The target is a HEAT repeat domain-containing protein from Streptomyces mirabilis.

Target sequence: MAGGRCVNSAGVKGSCQPYADSRVRVWAVFGLRYGVDAGRRDALATVLACTRDEAAEVRRGACAALVSAPADSEVSDALAACLTDETEDVRVTAAVQLALRDDPRGDEILAALEAGDDEGPYFGQLYDVGRHRRKTDTAAPR

Starting minibinder sequence: SDEDEEALQFQQFELIRKYAASVSDIIQLAAAIVEVQDEYADESIEKQLEILEEMFEEVVKKNAEEEAAEQQ

The predicted pose of the binder on its target:
């Protein structure tokens, strides 16, 4: 595969997109989740950029890495853009992450999965959404 | 097996957490994980993790030496 022509400047911190090997970018996204959890803005910016990566596994991982992101509309909008992704895993992960943020834009995708196979590959993610929704339905106010 | 792979991934992830001081470090450590997967696939999981941790230590050491040299 032809190498990328992206020139990495010495000051490009937090960017994993210049790496040609998508496996490196996937591992970087997994590690960057902890930076997002810690409130590091460069980690968040990098993960948000990775939602538009060429590789579907990177895009899926980036959507998952936003689980603890503090930003609301910028994060929700990036996730919503992934609802029309060519890859089912990306669409489902984005829909799950939106539901966990009480954003209904992915609900049609989730409803279609719920109507299908109970033991499908997305059972755990749907369980997480159900658990989240039960918490918001209890006596505790939002 | 799938369970062994998940356990390995968890340990690799924990090593990133142990050594990374910055977002840039995370990316370099991610590259090291892939290198070990490619170069040491025939070694046991325990050996791969030992090699990986040694590589992580070297990255941190070199970064510290470069920073110290810049202060000289």

All structures and binding outcomes described here are computed predictions, not experimental measurements.

## Variant 1: V23Y

The binder substitution V23Y is predicted to be harmful. In the starting design, V23 sits in a loop against target L32, D42 and A43. Tyrosine keeps L32 and reaches target V12 but leaves D42 and A43. Elsewhere, binder F13 loses target Y34 and binder A31 loses target V24, while binder I16 gains target W27. The larger ring may therefore unsettle packing beyond the loop. The starting design remains the reference, the best design so far and the basis for each new variant.

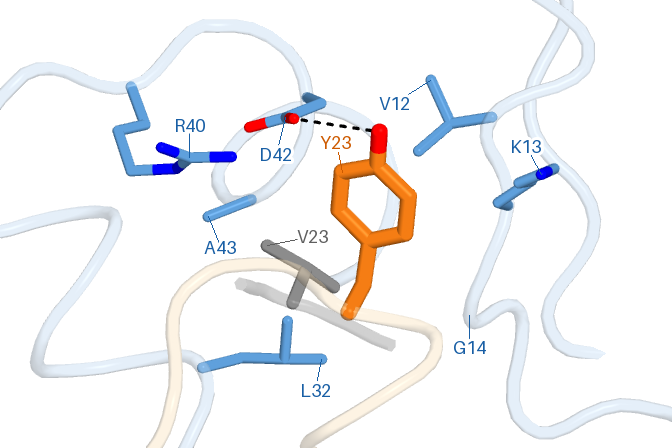
V23Y, with the old side chain in gray, the new one in orange, and target residues including V12, L32, D42 and A43 in blue. The close-ups each come from a single predicted structure, whose polar contacts are dashed; some don't hold up in repeat predictions, and the text doesn't count them.

## Variant 2: F13I/I26Y/A30Y

With F13I/I26Y/A30Y, predicted affinity falls sharply. In the reference, F13 in helix 1 meets target F30 and Y34. In helix 2, I26 lies against target A28, G31 and L32, and A30 against target V24, W27 and A28. The variant has no reliable bound arrangement. The tyrosines may be too bulky for such a close approach, but no single substitution can be blamed.

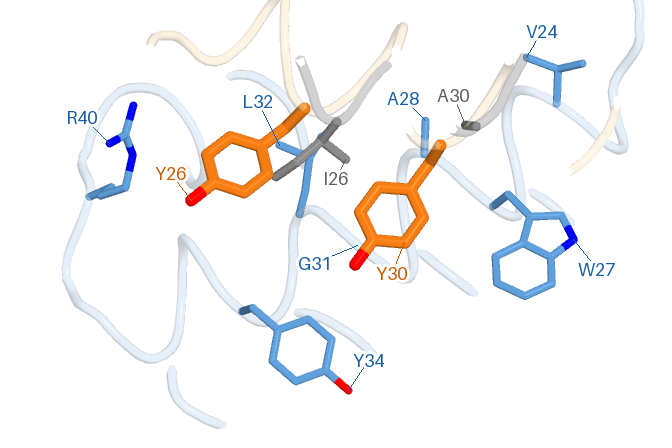
A30Y and I26Y with target V24, W27, A28, G31 and L32.

## Variant 3: Q9Y

Q9Y is predicted to be tolerated, with no clear gain, and is not kept. Glutamine and tyrosine at this helix 1 position both rest on target W27, although the variant loses the contact between binder F13 and target Y34. An aromatic ring beside a tryptophan does not automatically improve an interface.

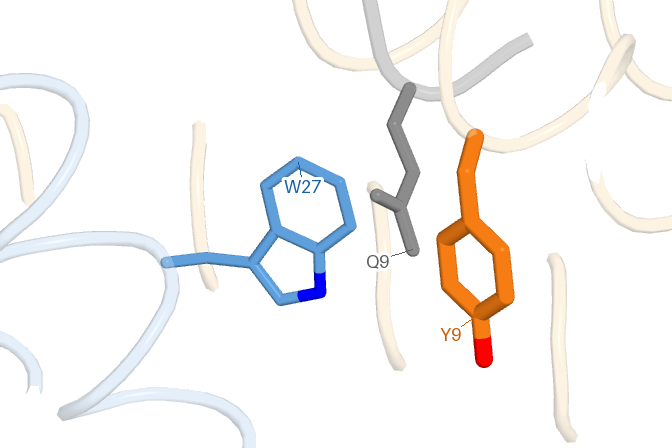
Q9Y beside target W27.

## Variant 4: F13K

The F13K variant is predicted to bind more tightly and becomes the reference. Phenylalanine touches target F30 and Y34, whereas lysine lies against target W27 and F30, and the binder shifts its position. Lysine has a flexible hydrocarbon stem that can lie along aromatic rings while its charged tip stays solvated, which may let helix 1 settle more favorably.

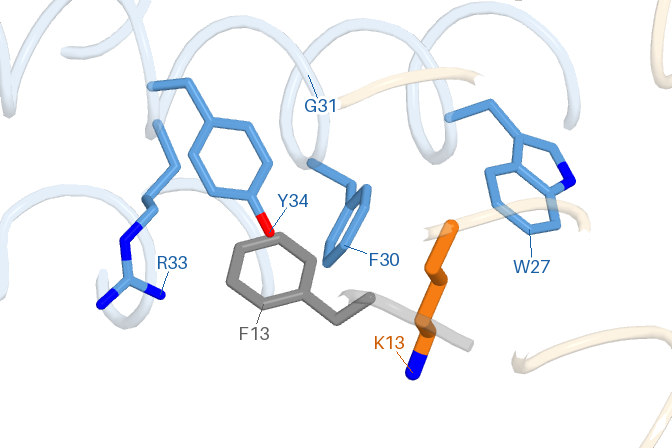
F13K with target W27, F30 and Y34.

## Variant 5: Q28Y/A30V/A32W

Q28Y/A30V/A32W, all in helix 2, is predicted to be severely damaging, and the binder can no longer be placed with confidence. Binder Q28 and A32 make no consistent target contact in the reference, but A30 nestles among target V24, W27 and A28. Even valine may crowd that site, although either new aromatic residue could also be responsible.

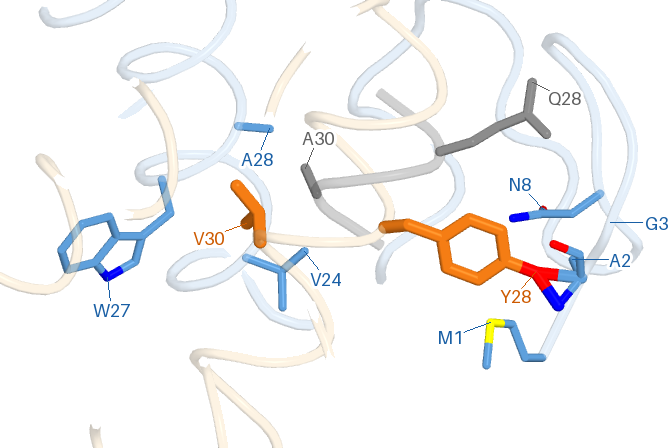
A30V and Q28Y with target residues including V24, W27 and A28.

## Variant 6: E58R

Predicted affinity is essentially unchanged by E58R, so the reference stands. Neither glutamate nor arginine at this helix 3 position engages the target consistently, which probably explains why reversing the charge matters so little.

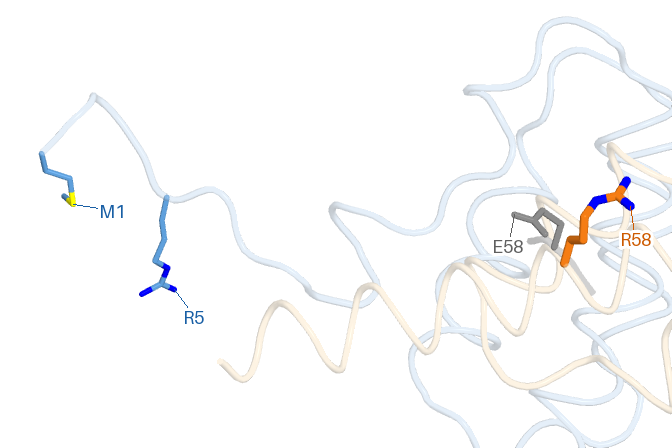
E58R with target M1 and R5.

## Variant 7: A21R/I26A/A30M

The A21R/I26A/A30M variant is predicted to bind far more weakly, and its placement is uncertain. In the reference, binder A21 in helix 1 forms a backbone hydrogen bond to target R40. I26A removes much of the side chain covering target A28, G31 and L32, while A30M adds bulk against target V24, W27 and A28. A gap next to an overfilled site is a plausible cause, though the effects are not separated.

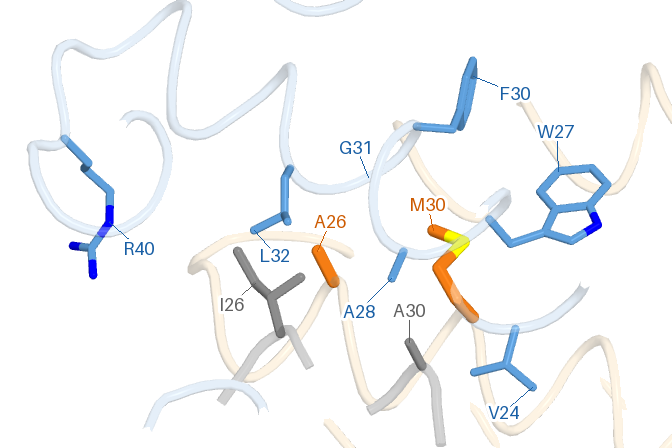
A30M and I26A with target V24, W27, A28, G31 and L32.

## Variant 8: Q28K/A31Y/E54K

Q28K/A31Y/E54K is predicted to be harmful. Binder A31 in helix 2 only grazes target P18 and V24, and tyrosine makes fuller contact with V24. Binder positions 28 and 54 have no stable target partner before or after. These contacts do not explain the loss, and the added packing is evidently no guarantee of improvement.

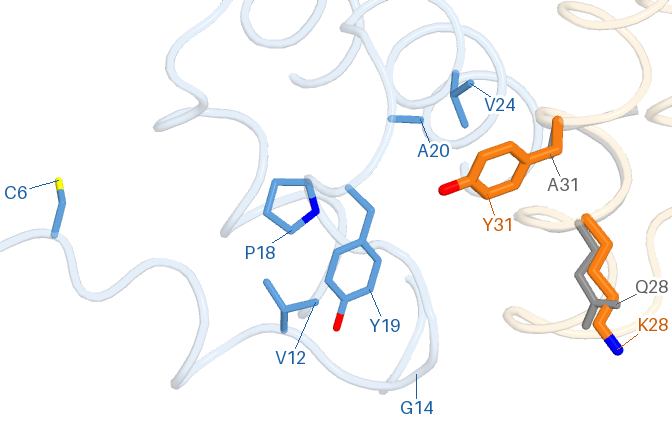
A31Y and Q28K with target residues including P18, Y19 and V24.

## Variant 9: A21G/V23E/A30L

Under A21G/V23E/A30L, predicted affinity falls steeply, and no dependable complex emerges. Glycine may loosen helix 1 where it forms the backbone hydrogen bond to target R40. Binder V23 contacts target L32 and D42, so glutamate there could be repelled by the aspartate. Leucine again enlarges binder position 30. Any of these could contribute.

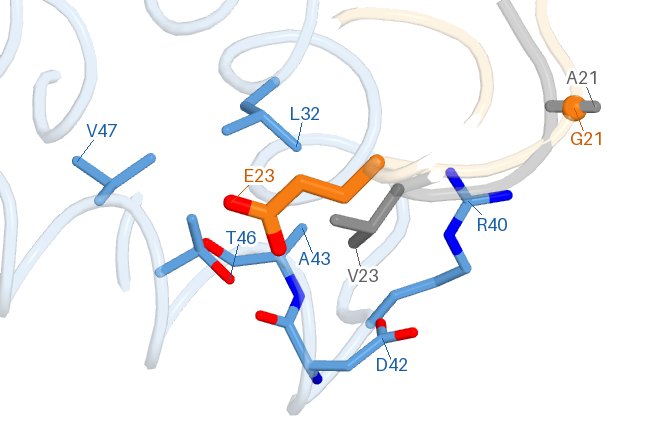
V23E and A21G, with the variant superimposed on the reference pose, near target L32, R40, D42 and A43.

## Variant 10: A32G/Q37E/Y40R

A32G/Q37E/Y40R is predicted to be very harmful, leaving no well-defined binding mode. In the reference, binder Q37 merely brushes target R23 and W27, while A32 in helix 2 and Y40 in the following loop have no lasting target contact. The contacts offer little explanation. One possibility is that glycine, which favors flexibility, destabilizes helix 2.

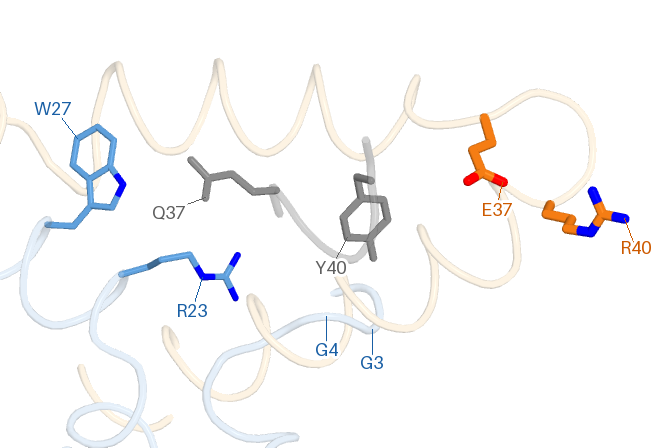
Q37E and Y40R, with the variant overlaid on the reference pose, near target R23 and W27.

## Variant 11: Q9W/I26Y/I33S

The binder carrying Q9W/I26Y/I33S is predicted to bind much more weakly and cannot be positioned reliably. Binder Q9 and I33 both lean on target W27 in the reference. Serine would remove hydrophobic cover from that ring, and tyrosine at binder position 26 may crowd target A28, G31 and L32. Position 9 accepts tyrosine, but that does not establish that it accepts tryptophan.

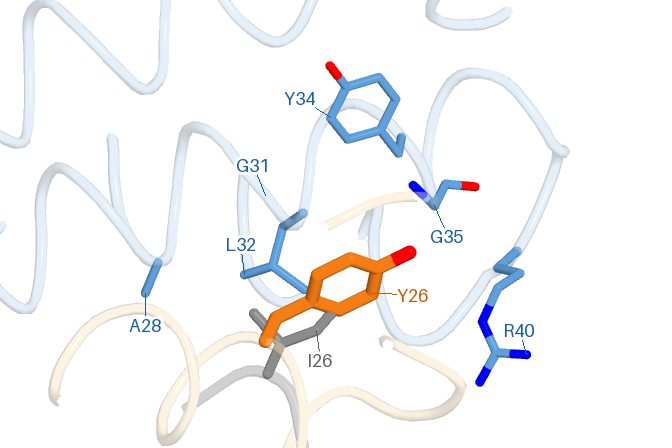
I26Y with target A28, G31, L32 and Y34.

## Variant 12: D38L

D38L alone is predicted to be severely damaging. Binder D38 in helix 2 forms a salt bridge with target R23, whereas leucine hardly reaches the arginine and cannot complement its charge. Because nothing else is substituted, the loss can be assigned to this position, and the missing charge pair is the likely reason.

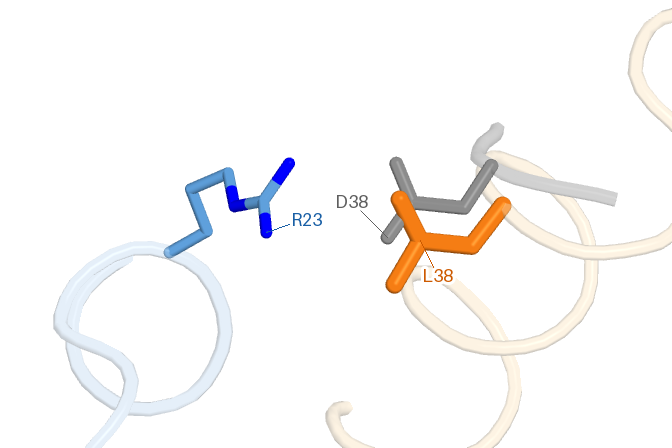
D38L beside target R23.

## Variant 13: Q37M

Q37M is predicted to be harmless but brings no advantage and is not carried forward. Methionine gives up the glutamine's glancing contacts with target R23 and W27. The binder also shifts, so that its A20 meets target Y34 while its V23 leaves target L32 and D42. These gains and losses may roughly cancel.

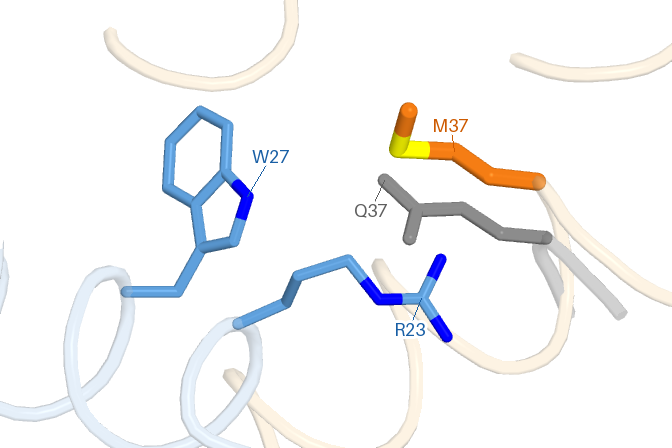
Q37M with target R23 and W27.

## Variant 14: R17N

With R17N in helix 1, predicted affinity falls. Both side chains touch target Y34, so a lost partner does not account for the result. Arginine's long stem and flat, charged end may cover the aromatic ring better than the short amide of asparagine can.

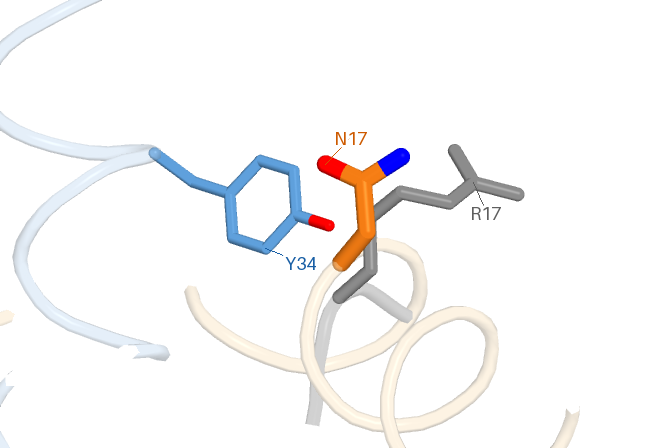
R17N beside target Y34.

## Variant 15: A21D/D38W/M55L

A21D/D38W/M55L is predicted to be highly damaging. Binder position 21 keeps its backbone hydrogen bond to target R40, and L55 in helix 3 makes only a faint new contact with target R5. Tryptophan at binder position 38 lies against target R23, but the salt bridge is gone. D38W is not isolated here, yet the agreement with D38L suggests that packing cannot replace the negative charge.

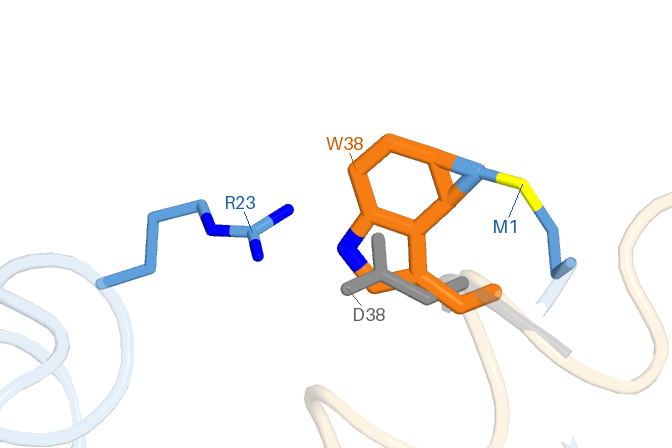
D38W with target M1 and R23.

## Variant 16: D2P/I26V/I27F

With D2P/I26V/I27F, predicted affinity rises, and this variant becomes the reference. Binder I27 in helix 2 touches only target Y19, whereas phenylalanine also reaches target R25, A28, L32 and T46. Valine at binder position 26 preserves the contacts with target A28, G31 and L32, and position 2 in helix 1 has no steady partner in either form. The binder shifts, bringing its A20 onto target Y34 and its V23 away from target L32 and D42.

The phenyl ring appears to fill a largely nonpolar space that isoleucine leaves open. This is the most plausible source of the gain, although the substitutions are tested only together.

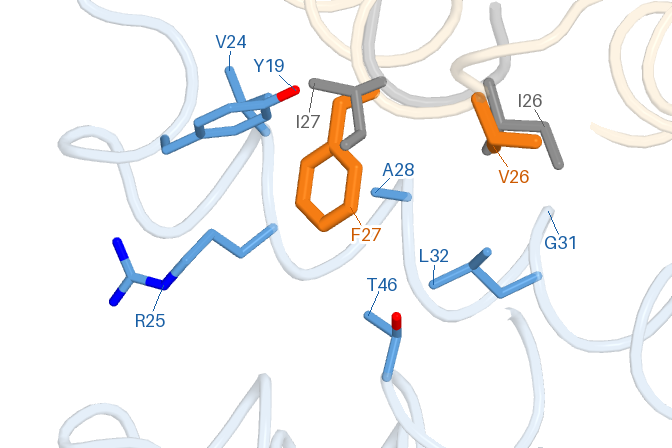
I27F and I26V with target Y19, R25, A28, G31, L32 and T46.

## Variant 17: I16L

I16L is predicted to be tolerated, and the reference is unchanged. Isoleucine at this helix 1 position rests on target W27 and F30. Leucine keeps both and adds target G31, to no clear benefit. The site seems to accept either shape of this medium-sized hydrophobic side chain.

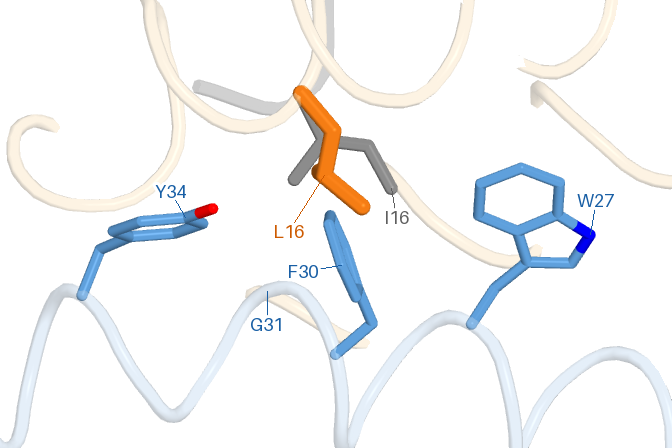
I16L with target W27, F30 and G31.

## The resulting design

The best design overall carries D2P/F13K/I26V/I27F. It is predicted to bind far more tightly than the starting design, and its interface is modelled with confidence.

Final sequence: SPEDEEALQFQQKELIRKYAASVSDVFQLAAAIVEVQDEYADESIEKQLEILEEMFEEVVKKNAEEEAAEQQ

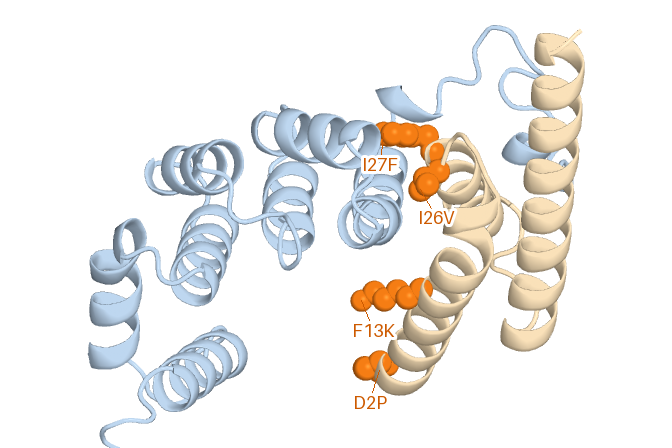
The whole final complex, with the target in pale blue, the binder in pale orange, and side chains that differ from the start as orange spheres.

## What the target favors

The predictions favor a binder that lays two helices across the target's helical surface from R23 to Y34. Helix 1 covers the aromatic residues: binder Q9 and Q12 meet target W27, K13 and I16 meet target W27 and F30, and R17 and A20 meet target Y34. Long, positively charged side chains suit positions 13 and 17, where lysine outperforms phenylalanine and arginine outperforms asparagine, respectively. Position 9 accepts glutamine or tyrosine, and position 16 isoleucine or leucine.

On helix 2, the favored pattern is a branched aliphatic residue at 26 beside phenylalanine at 27, which spans target Y19, L32 and T46. Alanine at 30 allows a close approach, while the hydrophobic binder residues I33 and V34 continue the packing toward target W27, V24 and R23. Aspartate at 38, paired with target R23, has the strongest support from a single substitution.

The predictions argue against removing that charge, shortening binder R17 to asparagine, or placing tyrosine at loop position 23. They also counsel against enlarging binder A30 or putting tyrosine or alanine at 26: every such variant fares far worse, though always in the company of other substitutions.